# Reading an Antibody Interface on an ACT Domain-Containing Protein

The target is an ACT domain-containing protein from *Azotobacter chroococcum*, possibly one domain of a longer chain. The binder is an antibody Fv, with a heavy chain (HC) and a light chain (LC).

Target sequence: MRIKILCQNRVGLLRDILDLLLESGVDVVRGEVGGEQGEAIYLACPDLVDQQLQALMPRLKGIGGVSEVEPLPGERRCGDADALPGGFSLDGSLGEIVGRFEKAVLQRLLGEYPSSRLLARRLGVSHTTIANKLRQHGLGRE

Starting antibody, the first parent: VH: QVQLQQPGSELVRPGASVKLSCKASGYGFGIFLEHWVKQRPGQGLEWIGNIKANKGRTNYNEKFKRKATLTVDTSSNTAYMELSSLTSEDSAVYFCTVIVMEYWGQGTSVTVSS VL: DVVMTQTPLSLPVSLGDQASISCRSSQSLDDENYPPKVHWYLQKPGQSPKLLIYKVSTRISGVPDRFSGSGSGTDFTLKISRVEAEDLGVYFCSQSDVRSSTFGGGTKLEIK

In silico complex, binder last:
């Protein structure tokens, strides 16, 4: 199954989602960021079915920043959606995965919020935190 | 609703084995990690291990690695824990729990008595 | 192996008091910029443990806002701002990951 998570994206959001899924025993093999401001997260959970998603729904919706969680109908072919900018690999450590997700979100937002101060205001975190993350991801000189 | 059903009690002899059941309902059995926890009377909680049935994966607390064996039967949506070579130290309540240990069975009271 | 040590072992209170329960891990549980996987449970007599607080400070749905969690590194705290009779019982902290979990020894919250 693939699931679509509508969200107000924030630092730590994907980490909170993945902590819940992985500690519950749900495998996640692929992720993707959608929307102009990263307001959609798509996760491929190959063994998950509707009854299991419904059992997780109260916890998923309880994560700060999550507004809706929807199953995507049918099998999704490798193609248009998988080729979208903002796809990220689930290879490596959790920190590496979250880092790739953060980079994808920051890249989407830099077009409208081209400085660490504007990004910090948009994302609800300190200017210093955003400046450090932009440097870490090679996305800015600020 | 997520529910885990356990029998209320088991009376067993020293040196025997017992197989405790935990029947799941209200969620898709086999994907989530099913955990087992021991509580002796008036004492704290000890994590025994977990099992992910659809992958056959188990993790055990080293203390219980030679005491407990975790299995599942996906056709009956039931997790099992077998405790072997029972002694009075094994007299306890045993819980099953699922989904980051949020949902708990009511526990099975095991009494090891001559 | 991570050891979780709770203090106090017994906490006598009057109804309406504040209560504070401490949990210390044998090693730092910090994960840069993310809450540690430290959780709090309440077990009432004859009942299963009930999850109250997930990942240091997140209240589970239906848990009253008089419960709050905090902490980092090796030191974690559960606070109850005004103890009610329904809050009496044994509190456990825990830490978790996919491959293991560890519980603290428990703190009995009881009437003076």
């Amino acid at each position: 199954m693939r699931i679509k998570i509508l969200c107000q994206n924030r630092v730590g959001l994907l980490r909170d989602i993945l902590d819940l899924l992985l500690e519950s025993g749900v495998d996640v093999v692929r992720g993707e960021v959608g929307g102009e401001q990263g307001e959609a997260i798509y996760l491929a959970c190959p063994d998950l079915v509707d009854q299991q998603l419904q059992a997780l729904m109260p916890r998923l919706k309880g994560i700060g920043g999550v507004s809706e969680v929807e199953p995507l109908p049918g099998e999704r072919r490798c193609g248009d959606a998988d080729a979208l900018p903002g796809g990220f690999s689930l290879d490596g450590s959790l920190g590496e995965i979250v880092g790739r997700f953060e980079k994808a979100v920051l890249q989407r937002l830099l077009g409208e919020y081209p400085s660490s101060r504007l990004l910090a205001r948009r994302l609800g975190v300190s200017h210093t935190t955003i400046a450090n993350k932009l440097r870490q991801h090679g996305l800015g000189r600020e | 609703q997520v529910q885990l059903q356990q029998p209320g009690s088991e009376l067993v002899r020293p040196g025997a084995s017992v197989k405790l059941s935990c029947k799941a309902s209200g969620y898709g059995f086999g994907i989530f990690l099913e955990h087992w926890v021991k509580q002796r009377p008036g004492q704290g909680l000890e994590w025994i291990g977990n099992i992910k049935a659809n992958k056959g994966r188990t993790n055990y607390n080293e203390k219980f690695k030679r005491k407990a064996t975790l299995t599942v039967d996906t056709s009956s949506n039931t997790a099992y824990m077998e405790l072997s070579s029972l002694t009075s130290e094994d007299s306890a309540v045993y819980f099953c729990t699922v989904i980051v240990m949020e949902y708990w069975g009511q526990g099975t009271s095991v009494t090891v008595s001559s | 192996d991570v050891v979780m040590t709770q203090t106090p072992l017994s906490l006598p209170v009057s109804l309406g008091d504040q209560a504070s329960i401490s949990c210390r891990s044998s090693q730092s549980l910090d994960d840069e910029n993310y809450p540690p996987k430290v959780h709090w449970y309440l077990q009432k007599p004859g009942q299963s443990p009930k999850l109250l607080i997930y990942k240091v400070s997140t209240r589970i749905s239906g848990v009253p806002d008089r419960f709050s969690g905090s902490g980092s590194g090796t030191d974690f705290t559960l606070k109850i701002s005004r103890v009610e009779a329904e809050d009496l019982g044994v509190y456990f902290c825990s830490q978790s990951d996919v491959r293991s979990s560890t519980f603290g020894g428990g703190t009995k919250l009881e009437i003076k």

Residues are numbered sequentially along each chain, not by an antibody scheme. Every structure and every binding outcome here is computed, and none has been measured.

The site combines helical residues with nearby loops. Target Asp16, Asp19, Glu23, Asp27 and Asp47 make much of it acidic, while target Arg15 and Arg59 add positive charge. Target Leu22, Val26, Ala55 and Leu56 offer nonpolar surface. HC mostly covers the region from Glu23 to Asp27, together with Asp47 and the helix from Gln51 to Arg59. LC mostly covers the helix from Arg15 to Glu23.

## 1. LC K37T

Problem: LC Lys37, in CDR-L1, forms salt bridges with target Asp19 and Glu23 but also sits near the like-charged Arg15. What happens when threonine replaces it?

Solution: The model sees no real difference, so the parent stays. Thr37 still touches Asp19 and Glu23, without the salt bridges. LC His39 gains a hydrogen bond to Glu23, which may help offset the lost charge pairing.

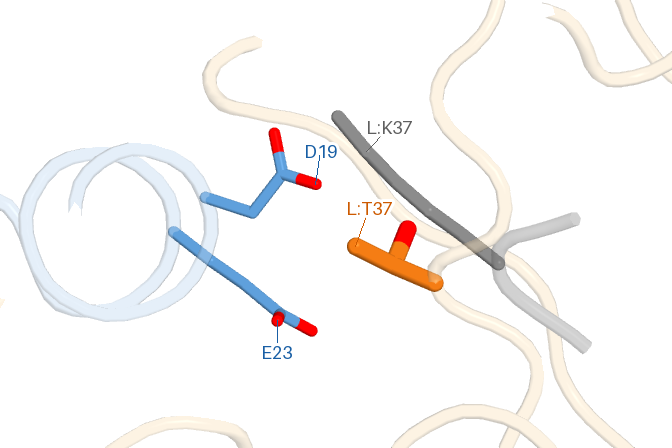
Close-up of LC K37T, with the old side chain in gray, the new one in orange and target Asp19 and Glu23 in blue. Throughout, dashed lines are the polar contacts of just the one model drawn; the text goes by what most predictions agree on, which may be fewer bonds.

## 2. HC L33Y

Problem: HC Leu33, in CDR-H1, rests against target Ser24 and Gly25, and its backbone hydrogen-bonds to the backbone of Ser24. How does tyrosine do here?

Solution: The modelled interaction gets stronger, and L33Y is carried into the new parent. Tyr33 keeps the backbone bond and the contact with Gly25, while HC Lys52 gains a salt bridge with target Asp27. The larger aromatic side chain probably suits this surface better than leucine.

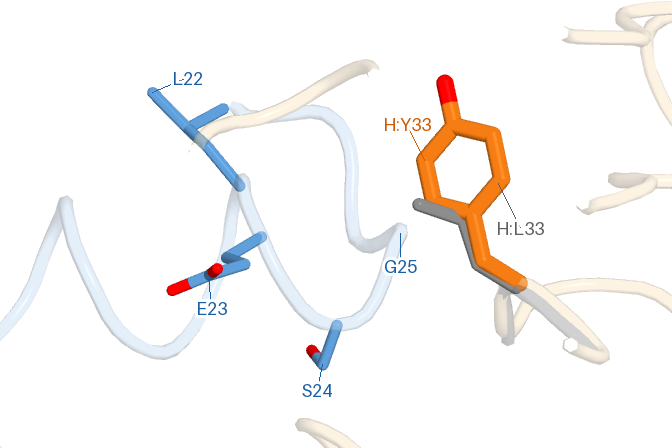
Close-up of HC L33Y with target Leu22, Glu23, Ser24 and Gly25.

## 3. HC Y27Q

Problem: HC Tyr27, in CDR-H1, makes only light contact with target Gln51, Gln52 and Ala55. Does glutamine change the prediction?

Solution: It leaves the prediction about level, and the parent is kept. Gln27 lies against Gln51 and hydrogen-bonds to it through its own backbone, but the neighbouring HC Gly28 gives up its backbone bond to the same residue. That apparent exchange may explain the small effect.

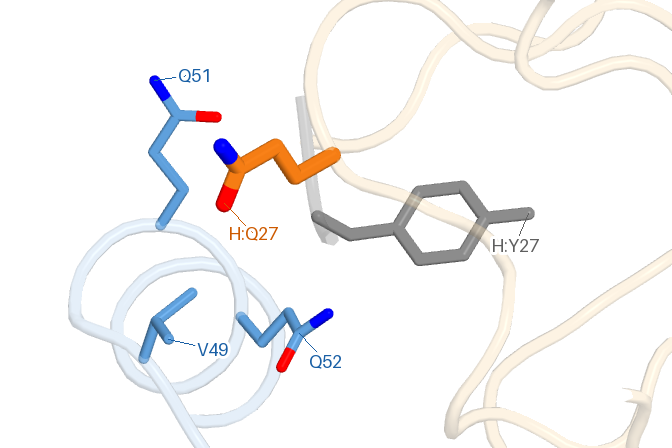
Close-up of HC Y27Q with target Val49, Gln51 and Gln52, the old binder laid onto the new pose.

## 4. HC V100Y

Problem: HC Val100, in CDR-H3, sits against target Leu20, Glu23 and Ser24. What does a tyrosine do in its place?

Solution: The variant is far less likely to bind, by the model, and the parent stands. No reliable pose emerges, so the new contacts cannot be read. Tyrosine is much bulkier than valine, and a lack of room is a reasonable guess.

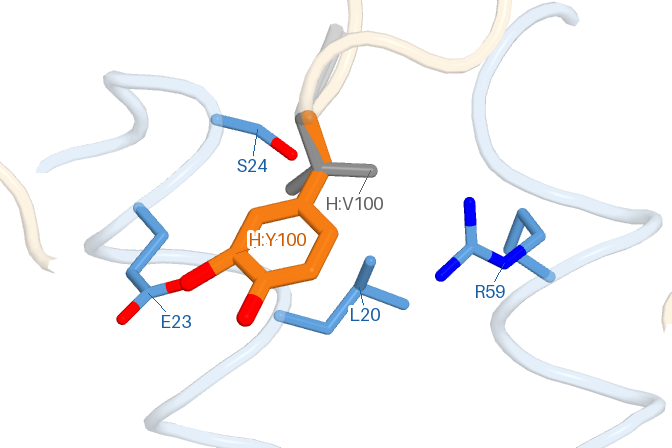
Close-up of HC V100Y with target Leu20, Glu23, Ser24 and Arg59.

## 5. HC I31V

Problem: HC Ile31, in CDR-H1, touches target Val26, Asp47, Leu48 and Gln52. Valine is slightly shorter. Does that matter?

Solution: Hardly at all: the two score as equals in silico, and the parent remains. Val31 keeps Val26, Asp47 and Gln52 but not Leu48, and the HC Lys52 salt bridge with Asp27 disappears. Valine probably preserves enough nonpolar surface to stand in for isoleucine.

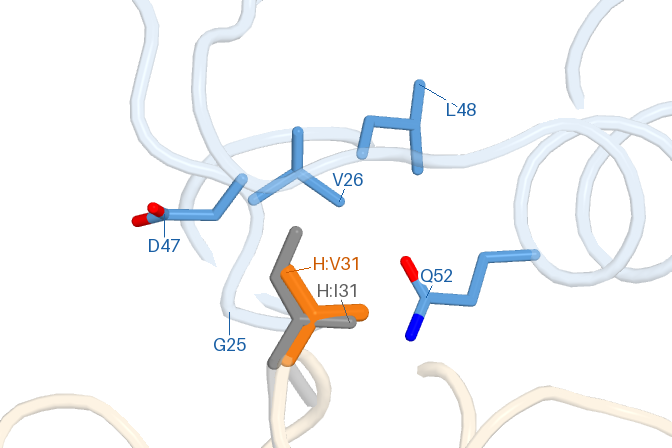
Close-up of HC I31V with target Gly25, Val26, Asp47, Leu48 and Gln52.

## 6. HC Y27H

Problem: Position 27 of HC comes up again, this time with histidine replacing the tyrosine that lightly touches target Gln51, Gln52 and Ala55. What is the effect?

Solution: The modelled interface is essentially unchanged, and the parent is retained. His27 makes the same light contacts. HC Val2 and Phe32 now reach Ala55, while Gly28 loses its backbone bond to Gln51. With so little contact at position 27, a small effect is unsurprising.

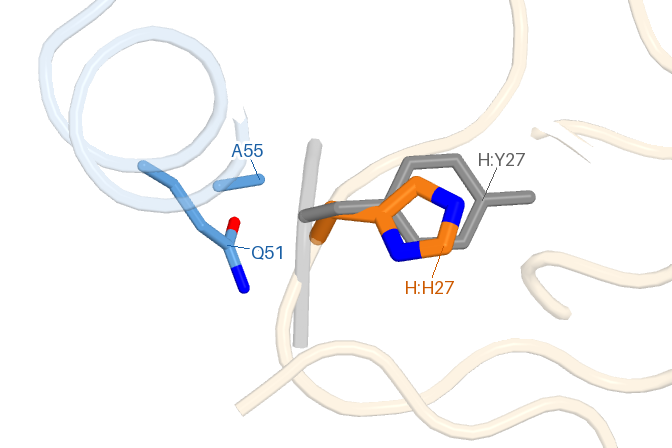
Close-up of HC Y27H with target Gln51 and Ala55.

## 7. HC V100A

Problem: HC Val100 still lies against target Leu20, Glu23 and Ser24. What if it is trimmed to alanine?

Solution: The variant outperforms its parent in silico, so V100A joins L33Y in the new parent. Ala100 itself makes only slight contact, yet LC Tyr34 now meets target Val98, LC Tyr54 meets Arg59 and LC Lys55 lies against Asp19. A smaller side chain may let the surrounding residues settle closer.

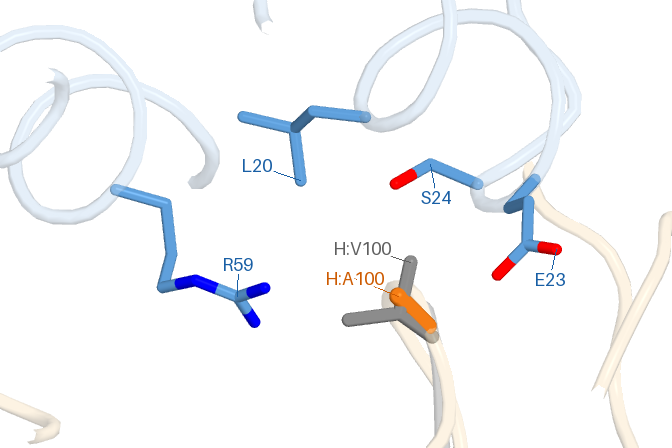
Close-up of HC V100A with target Leu20, Glu23, Ser24 and Arg59.

## 8. HC I31P

Problem: HC Ile31 touches target Val26, Asp47, Leu48 and Gln52. Can proline, a more rigid residue, replace it?

Solution: By the model it can, with neither gain nor loss to speak of, and the parent is kept. Pro31 holds on to Val26, Asp47 and Gln52. HC Asn54 gains a hydrogen bond to Asp47, while LC Lys55 no longer lies against Asp19. Proline is also nonpolar, which probably helps it fit.

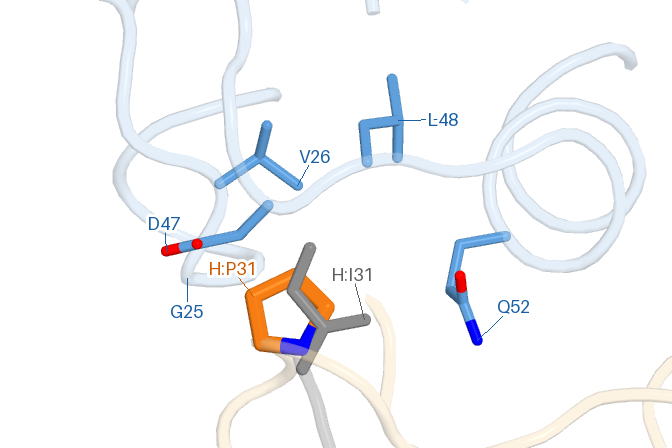
Close-up of HC I31P with target Gly25, Val26, Asp47, Leu48 and Gln52.

## 9. HC F29T

Problem: HC Phe29, in CDR-H1, only grazes target Gln52. What follows from a change to threonine?

Solution: The modelled interface improves by a large margin, and F29T joins L33Y + V100A in the new parent. Thr29 has no lasting contact with the target. Nearby, HC Phe32 reaches Ala55 and HC Ile99 reaches Leu56, while Ile31 loses Leu48. These modest shifts do not explain so large a gain.

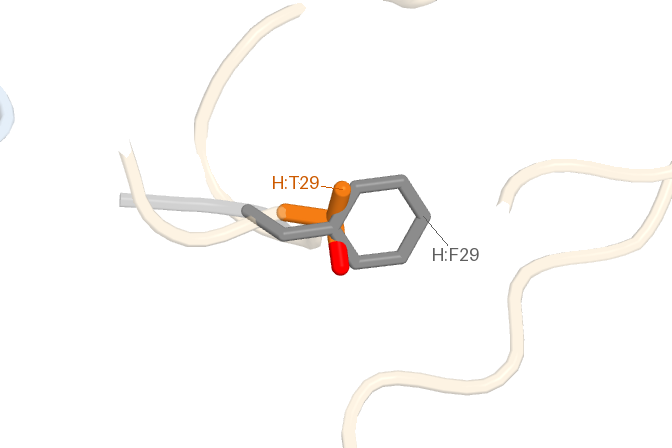
Close-up of HC F29T, with no target residue close enough to be drawn.

## 10. HC Y33R

Problem: HC Tyr33 lies against target Gly25 and pairs backbone to backbone with Ser24. The site is rich in acid, so how does arginine fare?

Solution: The modelled interaction gets weaker, and the parent stays. Arg33 keeps both contacts, and its side chain adds a hydrogen bond to the backbone of Leu22. However, HC Phe32 loses Ser24 and LC Lys37 no longer lies against Glu23. Losing the aromatic ring is a likely cost.

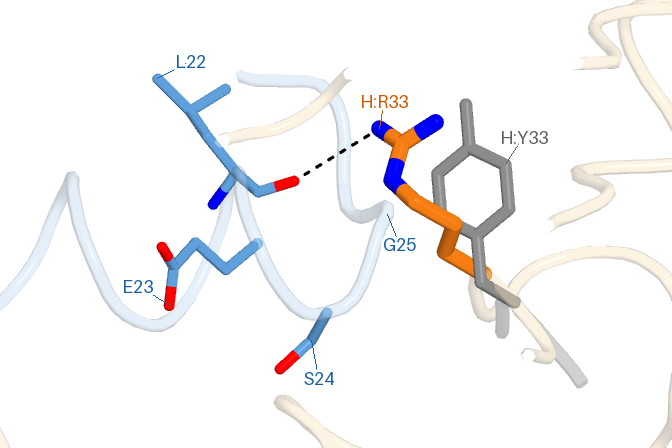
Close-up of HC Y33R with target Leu22, Glu23, Ser24 and Gly25.

## 11. LC Y34M

Problem: LC Tyr34, in CDR-L1, touches target Gly12, Arg15 and Val98 and hydrogen-bonds to Glu102. Is methionine an adequate substitute?

Solution: The variant underperforms in silico, so the parent is unchanged. Met34 keeps only the contact with Arg15. Methionine has neither a hydroxyl nor an aromatic ring, which probably accounts for the loss.

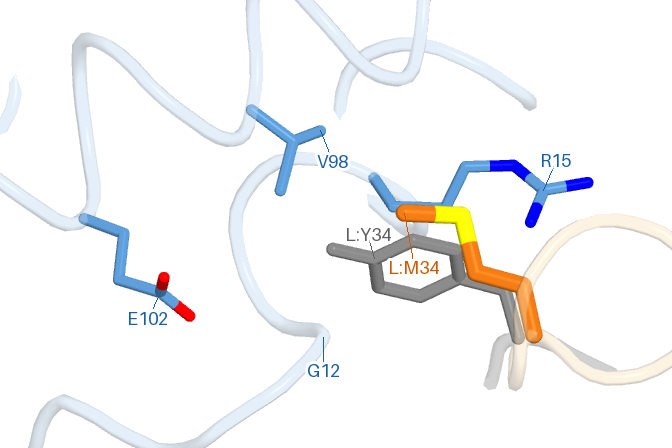
Close-up of LC Y34M with target Gly12, Arg15, Val98 and Glu102.

## 12. HC Y33F

Problem: HC Tyr33 contacts target Gly25 and Ser24. Phenylalanine keeps the ring and drops the hydroxyl. Does the model notice?

Solution: Not appreciably; the two are near equals, and the parent is kept. Phe33 retains the backbone pairing with Ser24 and lies against both Ser24 and Gly25. The ring seems to matter more here than the hydroxyl.

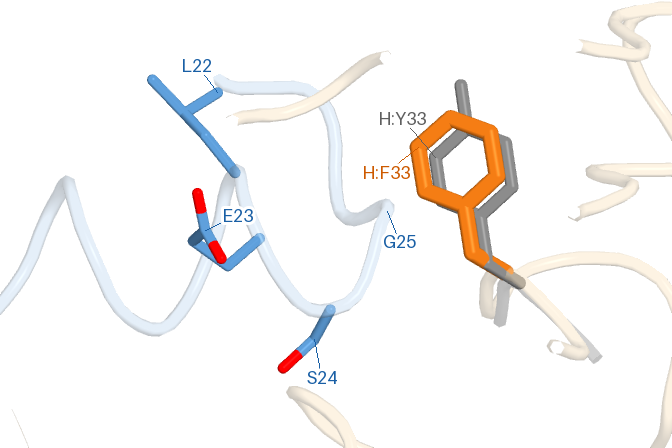
Close-up of HC Y33F with target Leu22, Glu23, Ser24 and Gly25.

## 13. HC E102W

Problem: HC Glu102, in CDR-H3, lies against target Arg59 and forms a salt bridge with it. Can tryptophan's broad ring system take over?

Solution: The modelled interface deteriorates, and the parent stands. Trp102 still covers Arg59, but the salt bridge is gone. Contact alone probably does not replace the opposite charge.

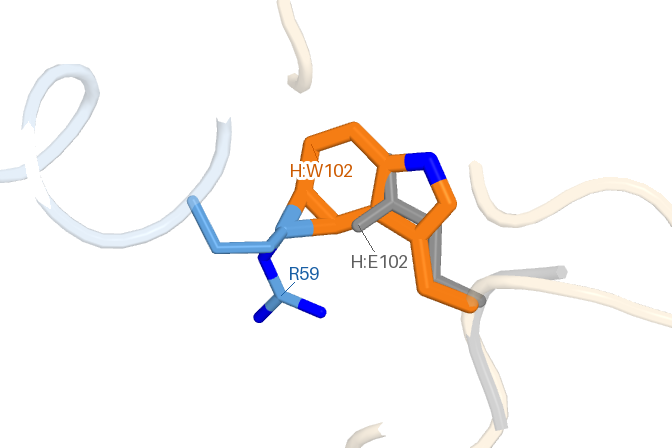
Close-up of HC E102W with target Arg59.

## 14. LC K55S

Problem: LC Lys55, in CDR-L2, forms salt bridges with target Asp16 and Asp19, although Arg15 is close by. What does serine do here?

Solution: The variant is much less likely to bind, by the model, and the parent is retained. Ser55 makes no steady contact with the target. Serine is short and uncharged, so the loss of both salt bridges is the likely reason.

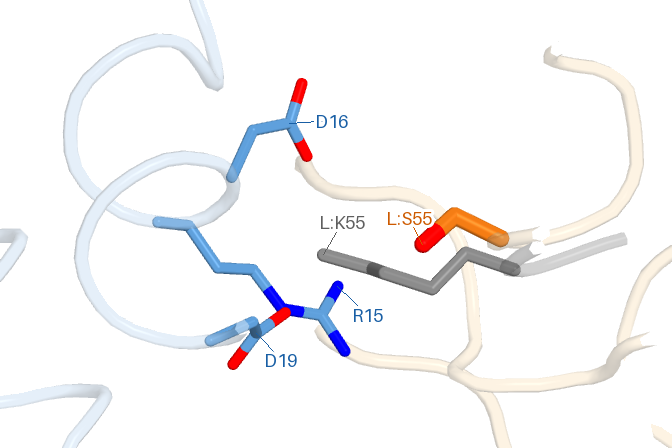
Close-up of LC K55S with target Arg15, Asp16 and Asp19.

## The overall best

The best design carries L33Y + V100A + F29T on HC, with LC unchanged. Its predicted binding is far better than that of the starting antibody.

Final antibody: VH: QVQLQQPGSELVRPGASVKLSCKASGYGTGIFYEHWVKQRPGQGLEWIGNIKANKGRTNYNEKFKRKATLTVDTSSNTAYMELSSLTSEDSAVYFCTVIAMEYWGQGTSVTVSS VL: DVVMTQTPLSLPVSLGDQASISCRSSQSLDDENYPPKVHWYLQKPGQSPKLLIYKVSTRISGVPDRFSGSGSGTDFTLKISRVEAEDLGVYFCSQSDVRSSTFGGGTKLEIK

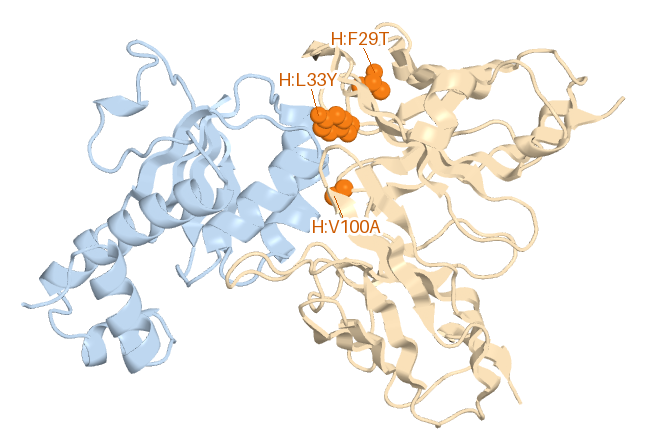
The whole final complex, with the target in pale blue, the binder in pale orange and the side chains that differ from the start as orange spheres.

## What this target wants from a binder

The predictions favor charges matched to the target's own. LC position 55 needs a long, positive side chain for Asp16 and Asp19, and HC position 102 needs a negative one for Arg59. LC position 37 is more forgiving, since threonine does about as well as lysine there, at least in the starting design.

HC position 33 favors an aromatic ring: tyrosine and phenylalanine are close to equal, while leucine and arginine trail tyrosine. LC position 34 favors tyrosine over methionine.

HC position 100 wants a small side chain, with alanine ahead of valine and tyrosine far behind. HC position 31 accepts isoleucine, valine or proline, and HC position 27 tolerates tyrosine, glutamine or histidine. Threonine is strongly favored over phenylalanine at HC position 29, for reasons the contacts leave open.

What to avoid, then, is bulk at HC 100, loss of charge at LC 55 or HC 102, and the assumption that an added hydrogen bond must help: arginine at HC 33 gains one and is still predicted to bind less well.